Designing a nanobody against a Marivita DnaA C-terminal domain-containing protein

The target is the chromosomal replication initiator DnaA C-terminal domain-containing protein from Marivita.

Target sequence: MDQERQILEYTAEYYRITVNDLVSSTRRRHIARPRQCAYLLCHELLRRGWSDIARTFGGRHHVTIMDGVQAVADRNDRREQAFLAAARAHFKRQMGF

Starting nanobody, numbered sequentially along the chain: QVQLAESGGGLVQAGGSLRLSCAASGRTDSLLALGWFRQAPGKERDFVAGIFLINGQAYYADSVKGRFTITRDNYKNTLYLQMDSLKPEDTAVYYCKGTALDPVSGELISVWGQGTLVTVSS

Every structure and binding outcome here is a computed prediction, and none comes from an experiment.

1. Is predicted binding to the target worse or better with G50N? Much worse. The binder's G50, in CDR2, only grazes F97, the last residue of the target sequence, and with asparagine there the model finds no reliable binding pose. Glycine may be leaving room that a polar side chain would crowd.

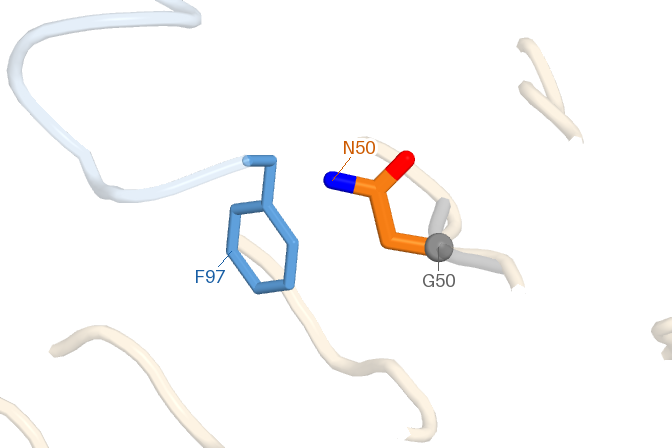
G50N near target F97, with the variant laid onto the earlier pose; in close-ups the old side chain is gray, the new one orange and the target's residues blue. The close-ups each come from a single predicted structure, whose polar contacts are dashed; the text goes by what most predictions agree on, which may be fewer bonds.

2. Would you expect K97N and S105R together to loosen this binder's hold on the target? Yes, the predicted hold loosens greatly. In CDR3, K97 hydrogen-bonds to the backbone of target M95 and lies against target F97, while S105 hardly reaches target D2. The variant has no dependable pose. Asparagine may be too short to replace lysine, but either edit could be responsible.

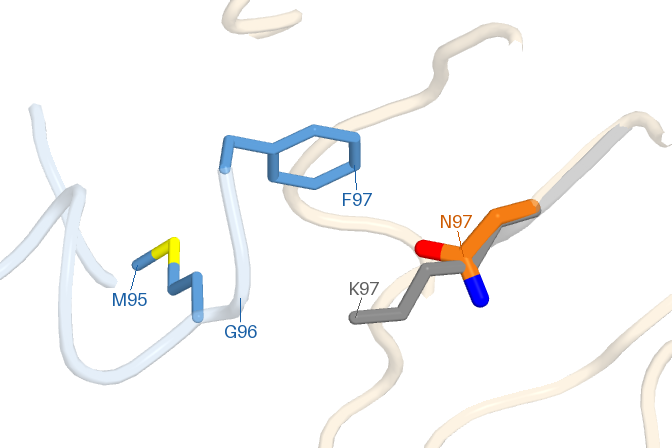
K97N beside target M95, G96 and F97, with the variant laid onto the earlier pose.

3. How would A33R change the binder's engagement with the target? It sharply weakens predicted engagement. A33, in CDR1, rests against the ring of target F97, and arginine there leaves the complex without a credible arrangement. A long, charged side chain probably suits this nonpolar spot poorly.

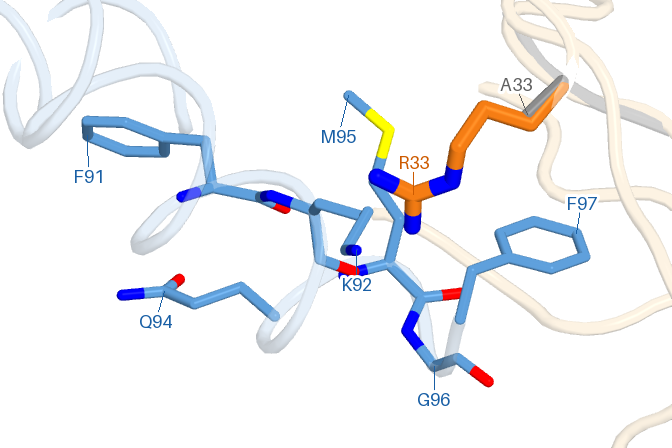
A33R among target F91, K92, M95 and F97, with the variant laid onto the earlier pose.

4. Is modelled binding worse or better with D29H and T99R? Far worse. D29, in CDR1, just brushes target R47, while T99, in CDR3, sits against target M95 and hydrogen-bonds to its backbone. No trustworthy pose emerges. Removing an acid near an arginine could hurt, as could putting a bulky charge against methionine, and this trial cannot separate the two.

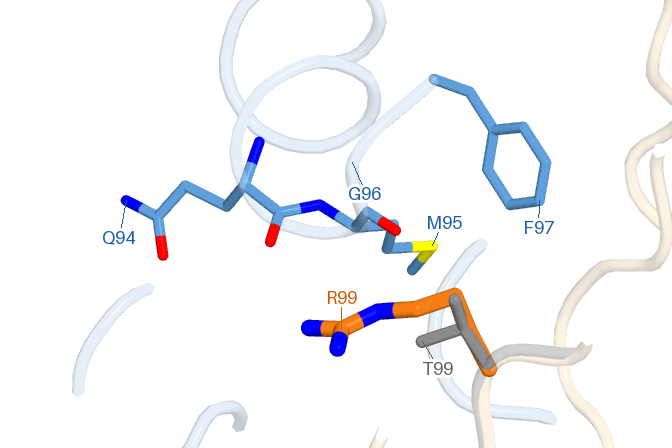
T99R near target Q94, M95, G96 and F97, with the variant laid onto the earlier pose.

5. Would you expect L101G to loosen the binder's hold? Yes, the computed hold is much looser. L101, in CDR3, leans on target Q3 and L46, and with glycine the binder cannot be placed with confidence. The edit removes a hydrophobic side chain and makes the loop more flexible, and either change could explain the loss.

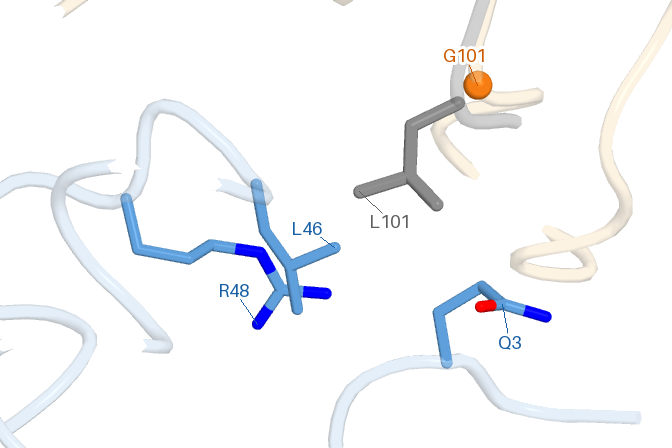
L101G beside target Q3, L46 and R48.

6. How would L32I change engagement with the target? It greatly strengthens predicted engagement. In CDR1, L32 touches target L46, R47 and M95, and isoleucine keeps the contacts with L46 and M95. Elsewhere, binder D29 gains a backbone hydrogen bond to target R47, and the binder's framework residues F37 and F47 reach target G96, although binder T99 loses its hydrogen bond. Isoleucine is similarly hydrophobic but branches closer to the backbone, which may seat the loop better. L32I is carried forward in the best design so far.

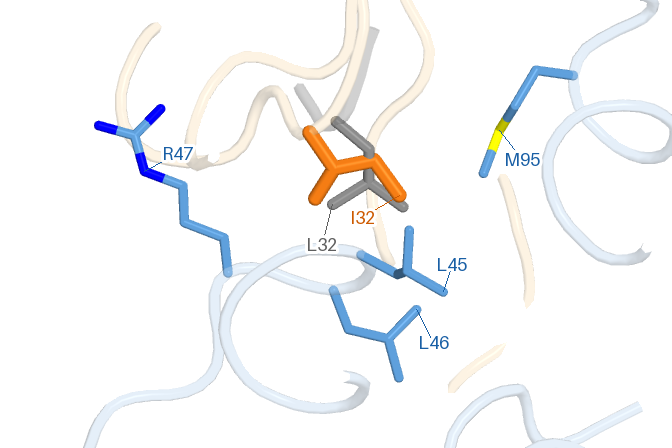
L32I among target L45, L46, R47 and M95.

7. Is predicted binding worse or better with D29F and Y59K? Worse, by a wide margin. D29 makes its backbone hydrogen bond to target R47, and Y59, in CDR2, lies along target K92. The variant settles into no convincing pose. Lysine at 59 would face another positive charge, and phenylalanine at 29 removes an acid near arginine, so both edits are plausible causes.

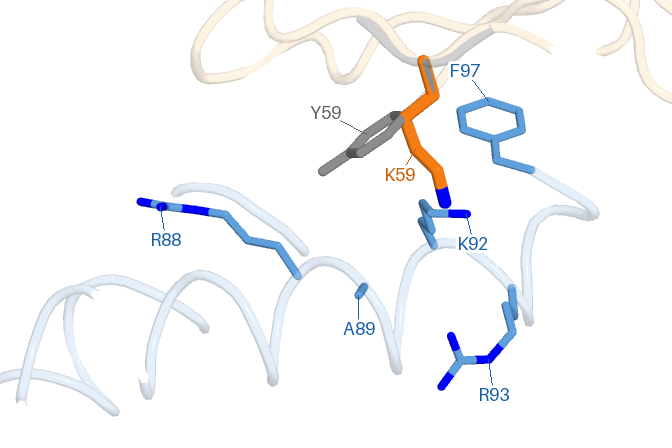
Y59K near target R88, A89, K92 and R93, with the variant laid onto the earlier pose.

8. Would you expect L34I and T99E to loosen the hold? Yes, the prediction is a far looser hold. L34, in CDR1, scarcely meets target F97, whereas T99 rests on target M95, and together the edits leave no reliable pose. As in trial 4, a charge at 99 may sit badly against methionine, though again a second edit could be the cause.

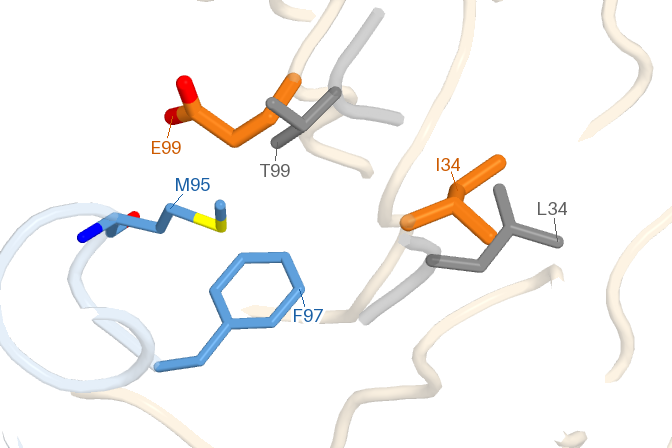
T99E and L34I near target M95 and F97.

9. How would I54L change the binder's engagement? It weakens modelled engagement severely. In CDR2, both isoleucine and leucine touch target H43, E44 and R47, so the local contacts do not explain the drop. The losses lie elsewhere: binder D29 gives up its hydrogen bond to target R47, binder F47 leaves target G96, and binder L108 leaves target Q94. The change in shape may nudge the wider fit in this design.

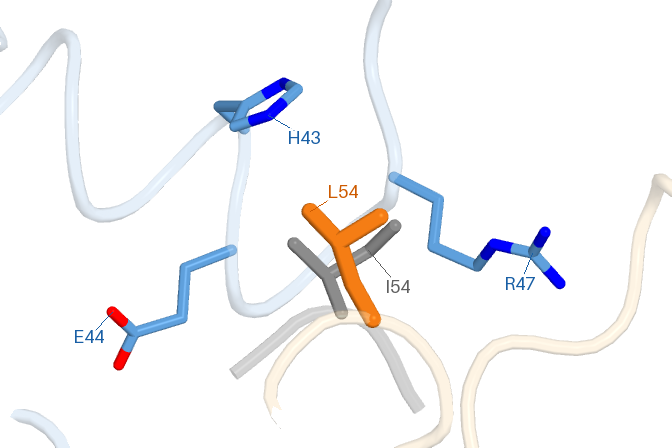
I54L against target H43, E44 and R47.

10. Is computed binding worse or better with A33I? Better. Alanine touches only target F97, while isoleucine spans both F97 and M95. Binder I32 gains target L45, binder F47 gains target K92, and binder K97 now hydrogen-bonds to the backbone of target G96. In exchange, the framework contacts with G96 go, and binder F52 leaves target M95. A moderately larger hydrophobic side chain seems to fill space here without the charge that arginine brings. A33I joins L32I in the best design so far.

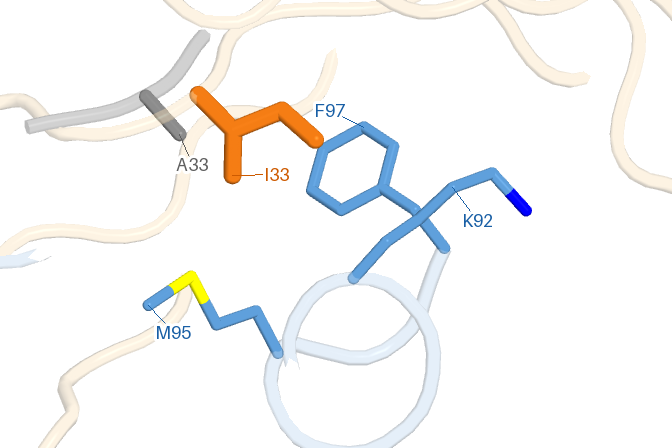
A33I beside target K92, M95 and F97.

11. Would you expect F52W to loosen the hold on the target? Yes, in the model it loosens a great deal. In CDR2, F52 contacts target L45, R88 and K92, and tryptophan trades R88 for M95. Binder G106 gains a backbone hydrogen bond with target Q3, but binder D29 loses its bond to target R47, and binder I32 comes away from target L45 and R47. With these neighbours, the larger ring may fit only by disturbing CDR1.

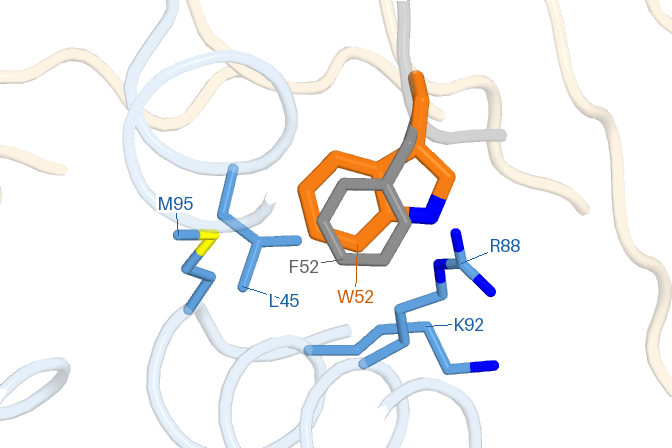
F52W among target L45, R88, K92 and M95.

12. How would I54L change engagement now that A33I is present? It leaves predicted engagement about the same. Leucine keeps target H43 and E44, though both it and binder I32 lose touch with target R47. The contacts do not explain why this edit costs so much in trial 9 and so little here, but its effect appears to depend on the surrounding design. With nothing gained, I54 stays.

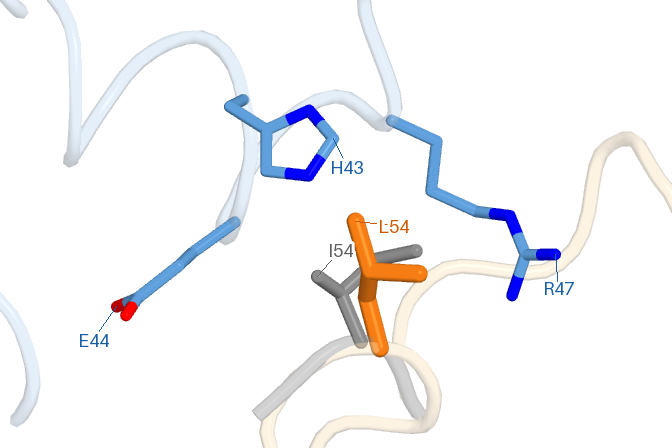
I54L beside target H43, E44 and R47.

13. Is predicted binding worse or better with N55L? Worse. N55, in CDR2, touches target E44 and hydrogen-bonds to it. Leucine stays against E44 and reaches target L40 but cannot make that bond, and binder F47 loses contact with target K92. A bulky nonpolar group may be an awkward neighbour for the charged glutamate.

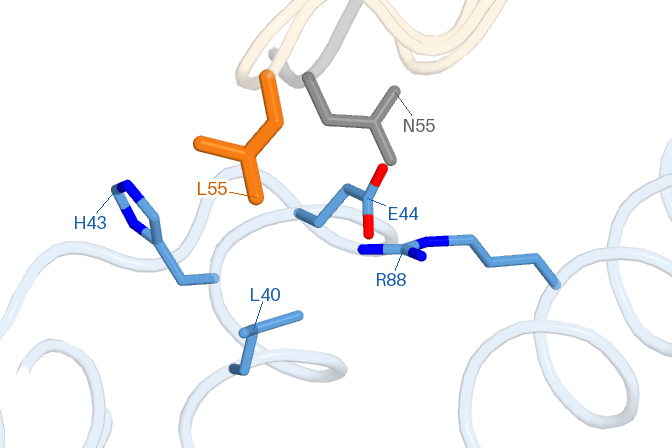
N55L near target L40, H43, E44 and R88.

14. Would you expect L31P and L101E to loosen the binder's hold? Yes, the expected hold is far weaker. L31, in CDR1, makes a backbone hydrogen bond to target R47, and L101 lies against target Q3 and L46. Neither replacement keeps a consistent contact, the binder shifts position, and its I32 leaves target R47. Proline restricts the backbone and lacks an amide hydrogen, while glutamate puts a charge in place of a hydrophobic contact, so either could be at fault.

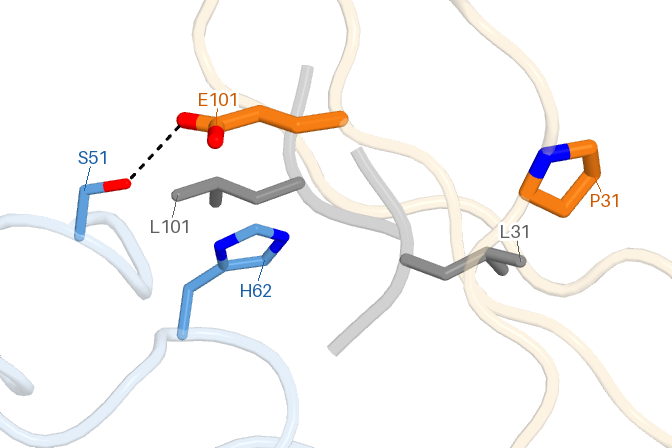
L101E and L31P, with the old binder laid onto the new pose and target S51 and H62 drawn.

15. How would I33M change engagement with the target? It weakens computed engagement. Methionine keeps isoleucine's contacts with target M95 and F97 and adds K92. Binder F52 and K97 also gain a contact and a backbone hydrogen bond, respectively, with target M95, while binder I32 loses target R47. These mostly added contacts do not account for the decline; perhaps compact isoleucine fills the space better than flexible methionine.

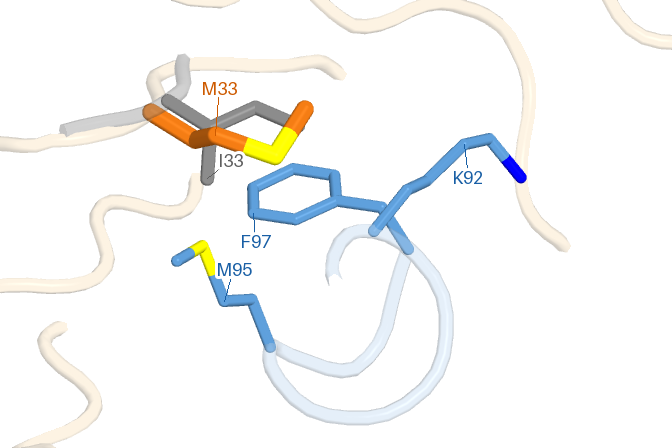
I33M beside target K92, M95 and F97.

16. Is modelled binding worse or better with I32R? Much worse. I32 nestles among target L45, L46, R47 and M95, and with arginine no dependable pose is found. The likely reason is that a positive charge enters a largely hydrophobic patch, right beside the target's own arginine.

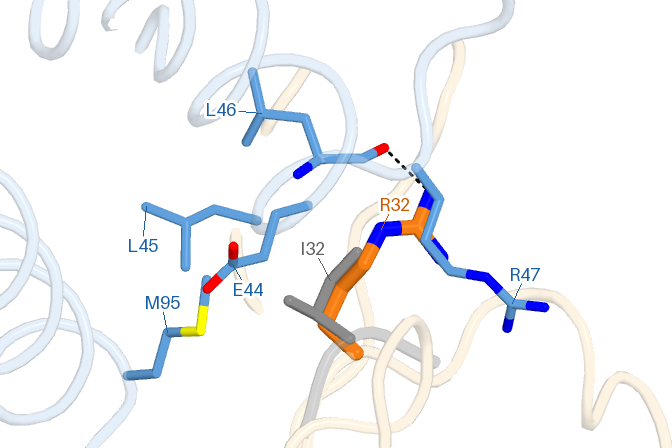
I32R among target E44, L45, L46, R47 and M95.

17. Would you expect K97Q to loosen the hold? Yes, the predicted hold loosens drastically. Binder K97 hydrogen-bonds to the backbone of target G96 and runs along the ring of target F97. Glutamine can also donate hydrogen bonds, yet the variant has no credible pose. Lysine's reach, its positive charge or both seem to matter, which also fits the result with asparagine in trial 2.

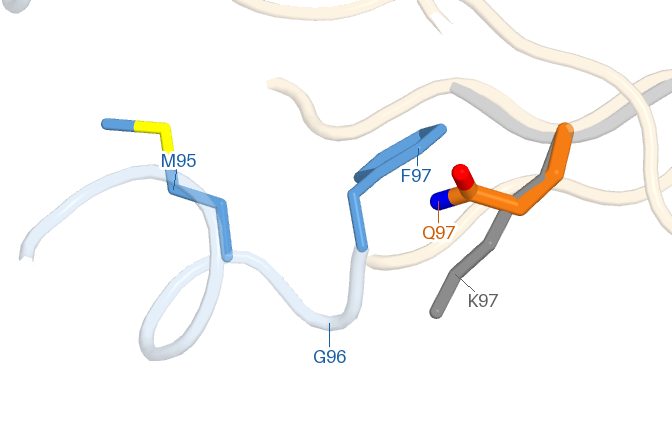
K97Q near target M95, G96 and F97, with the variant laid onto the earlier pose.

18. How would F52W and N55G together change the binder's engagement? They strengthen predicted engagement. Tryptophan keeps phenylalanine's contacts with target L45 and K92, adds F91 and M95, and hydrogen-bonds to the backbone of target R88. Glycine gives up asparagine's hydrogen bond and only skims target E44. Binder I33 gains target K92 and binder Y59 gains target R88 and A89, while binder L101 leaves target Q3. Since F52W alone fares so poorly in trial 11, glycine may give CDR2 the freedom to seat the larger ring, but N55G is never tried alone. Both edits are kept.

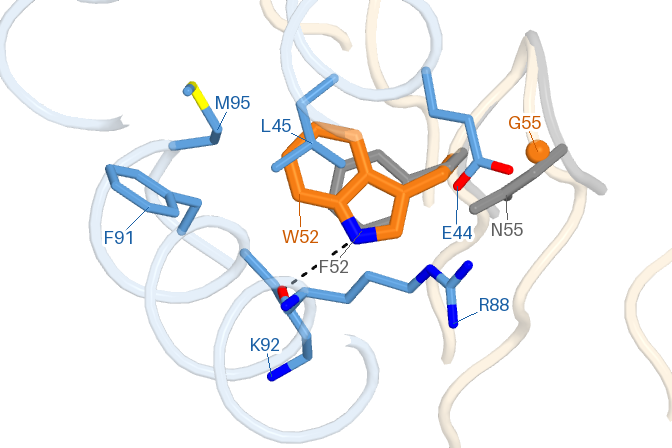
F52W and N55G among target E44, L45, R88, F91, K92 and M95.

The best design overall carries L32I, A33I, F52W and N55G. It is predicted to bind far better than the starting nanobody, and its interface is modelled with confidence.

Final sequence: QVQLAESGGGLVQAGGSLRLSCAASGRTDSLIILGWFRQAPGKERDFVAGIWLIGGQAYYADSVKGRFTITRDNYKNTLYLQMDSLKPEDTAVYYCKGTALDPVSGELISVWGQGTLVTVSS

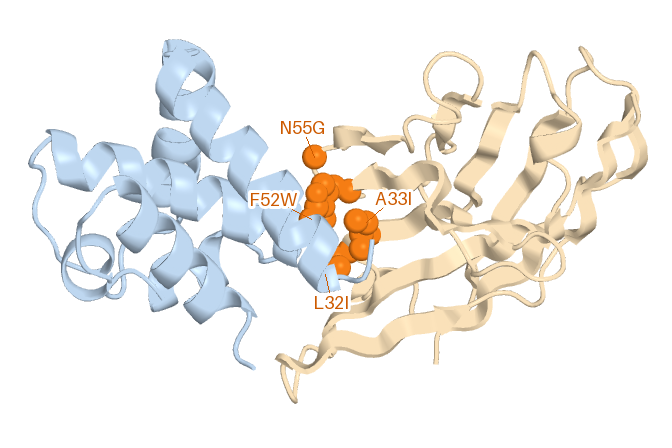
The whole final complex, with the target pale blue, the binder pale orange and the side chains that differ from the start shown as orange spheres.

What does this target want from a binder? The predictions favor close hydrophobic cover of its L45, L46, M95 and F97. Isoleucine is the best residue tried at binder positions 32 and 33, supported by leucine at 101 against target L46 and by the framework phenylalanines at 37 and 47 against target F97. In CDR2, they favor tryptophan at 52 when it comes with glycine at 55, along with glycine at 50 and isoleucine at 54, while the retained Y59 lies along target R88, A89 and K92.

Around that core, the favored design uses hydrogen bonds that involve the backbone: binder D29 and L31 with target R47, binder W52 with target R88, binder T99 with target M95, and binder K97 with target G96. Lysine at 97 is especially worth keeping.

The predictions argue against arginine at 32 or 33, methionine at 33, asparagine at 50, leucine at 55, glutamine at 97, glycine at 101, and tryptophan at 52 on its own. Charges at 99 or 101, lysine at 59, proline at 31 and replacements for D29 also look risky, though each appears only alongside another edit.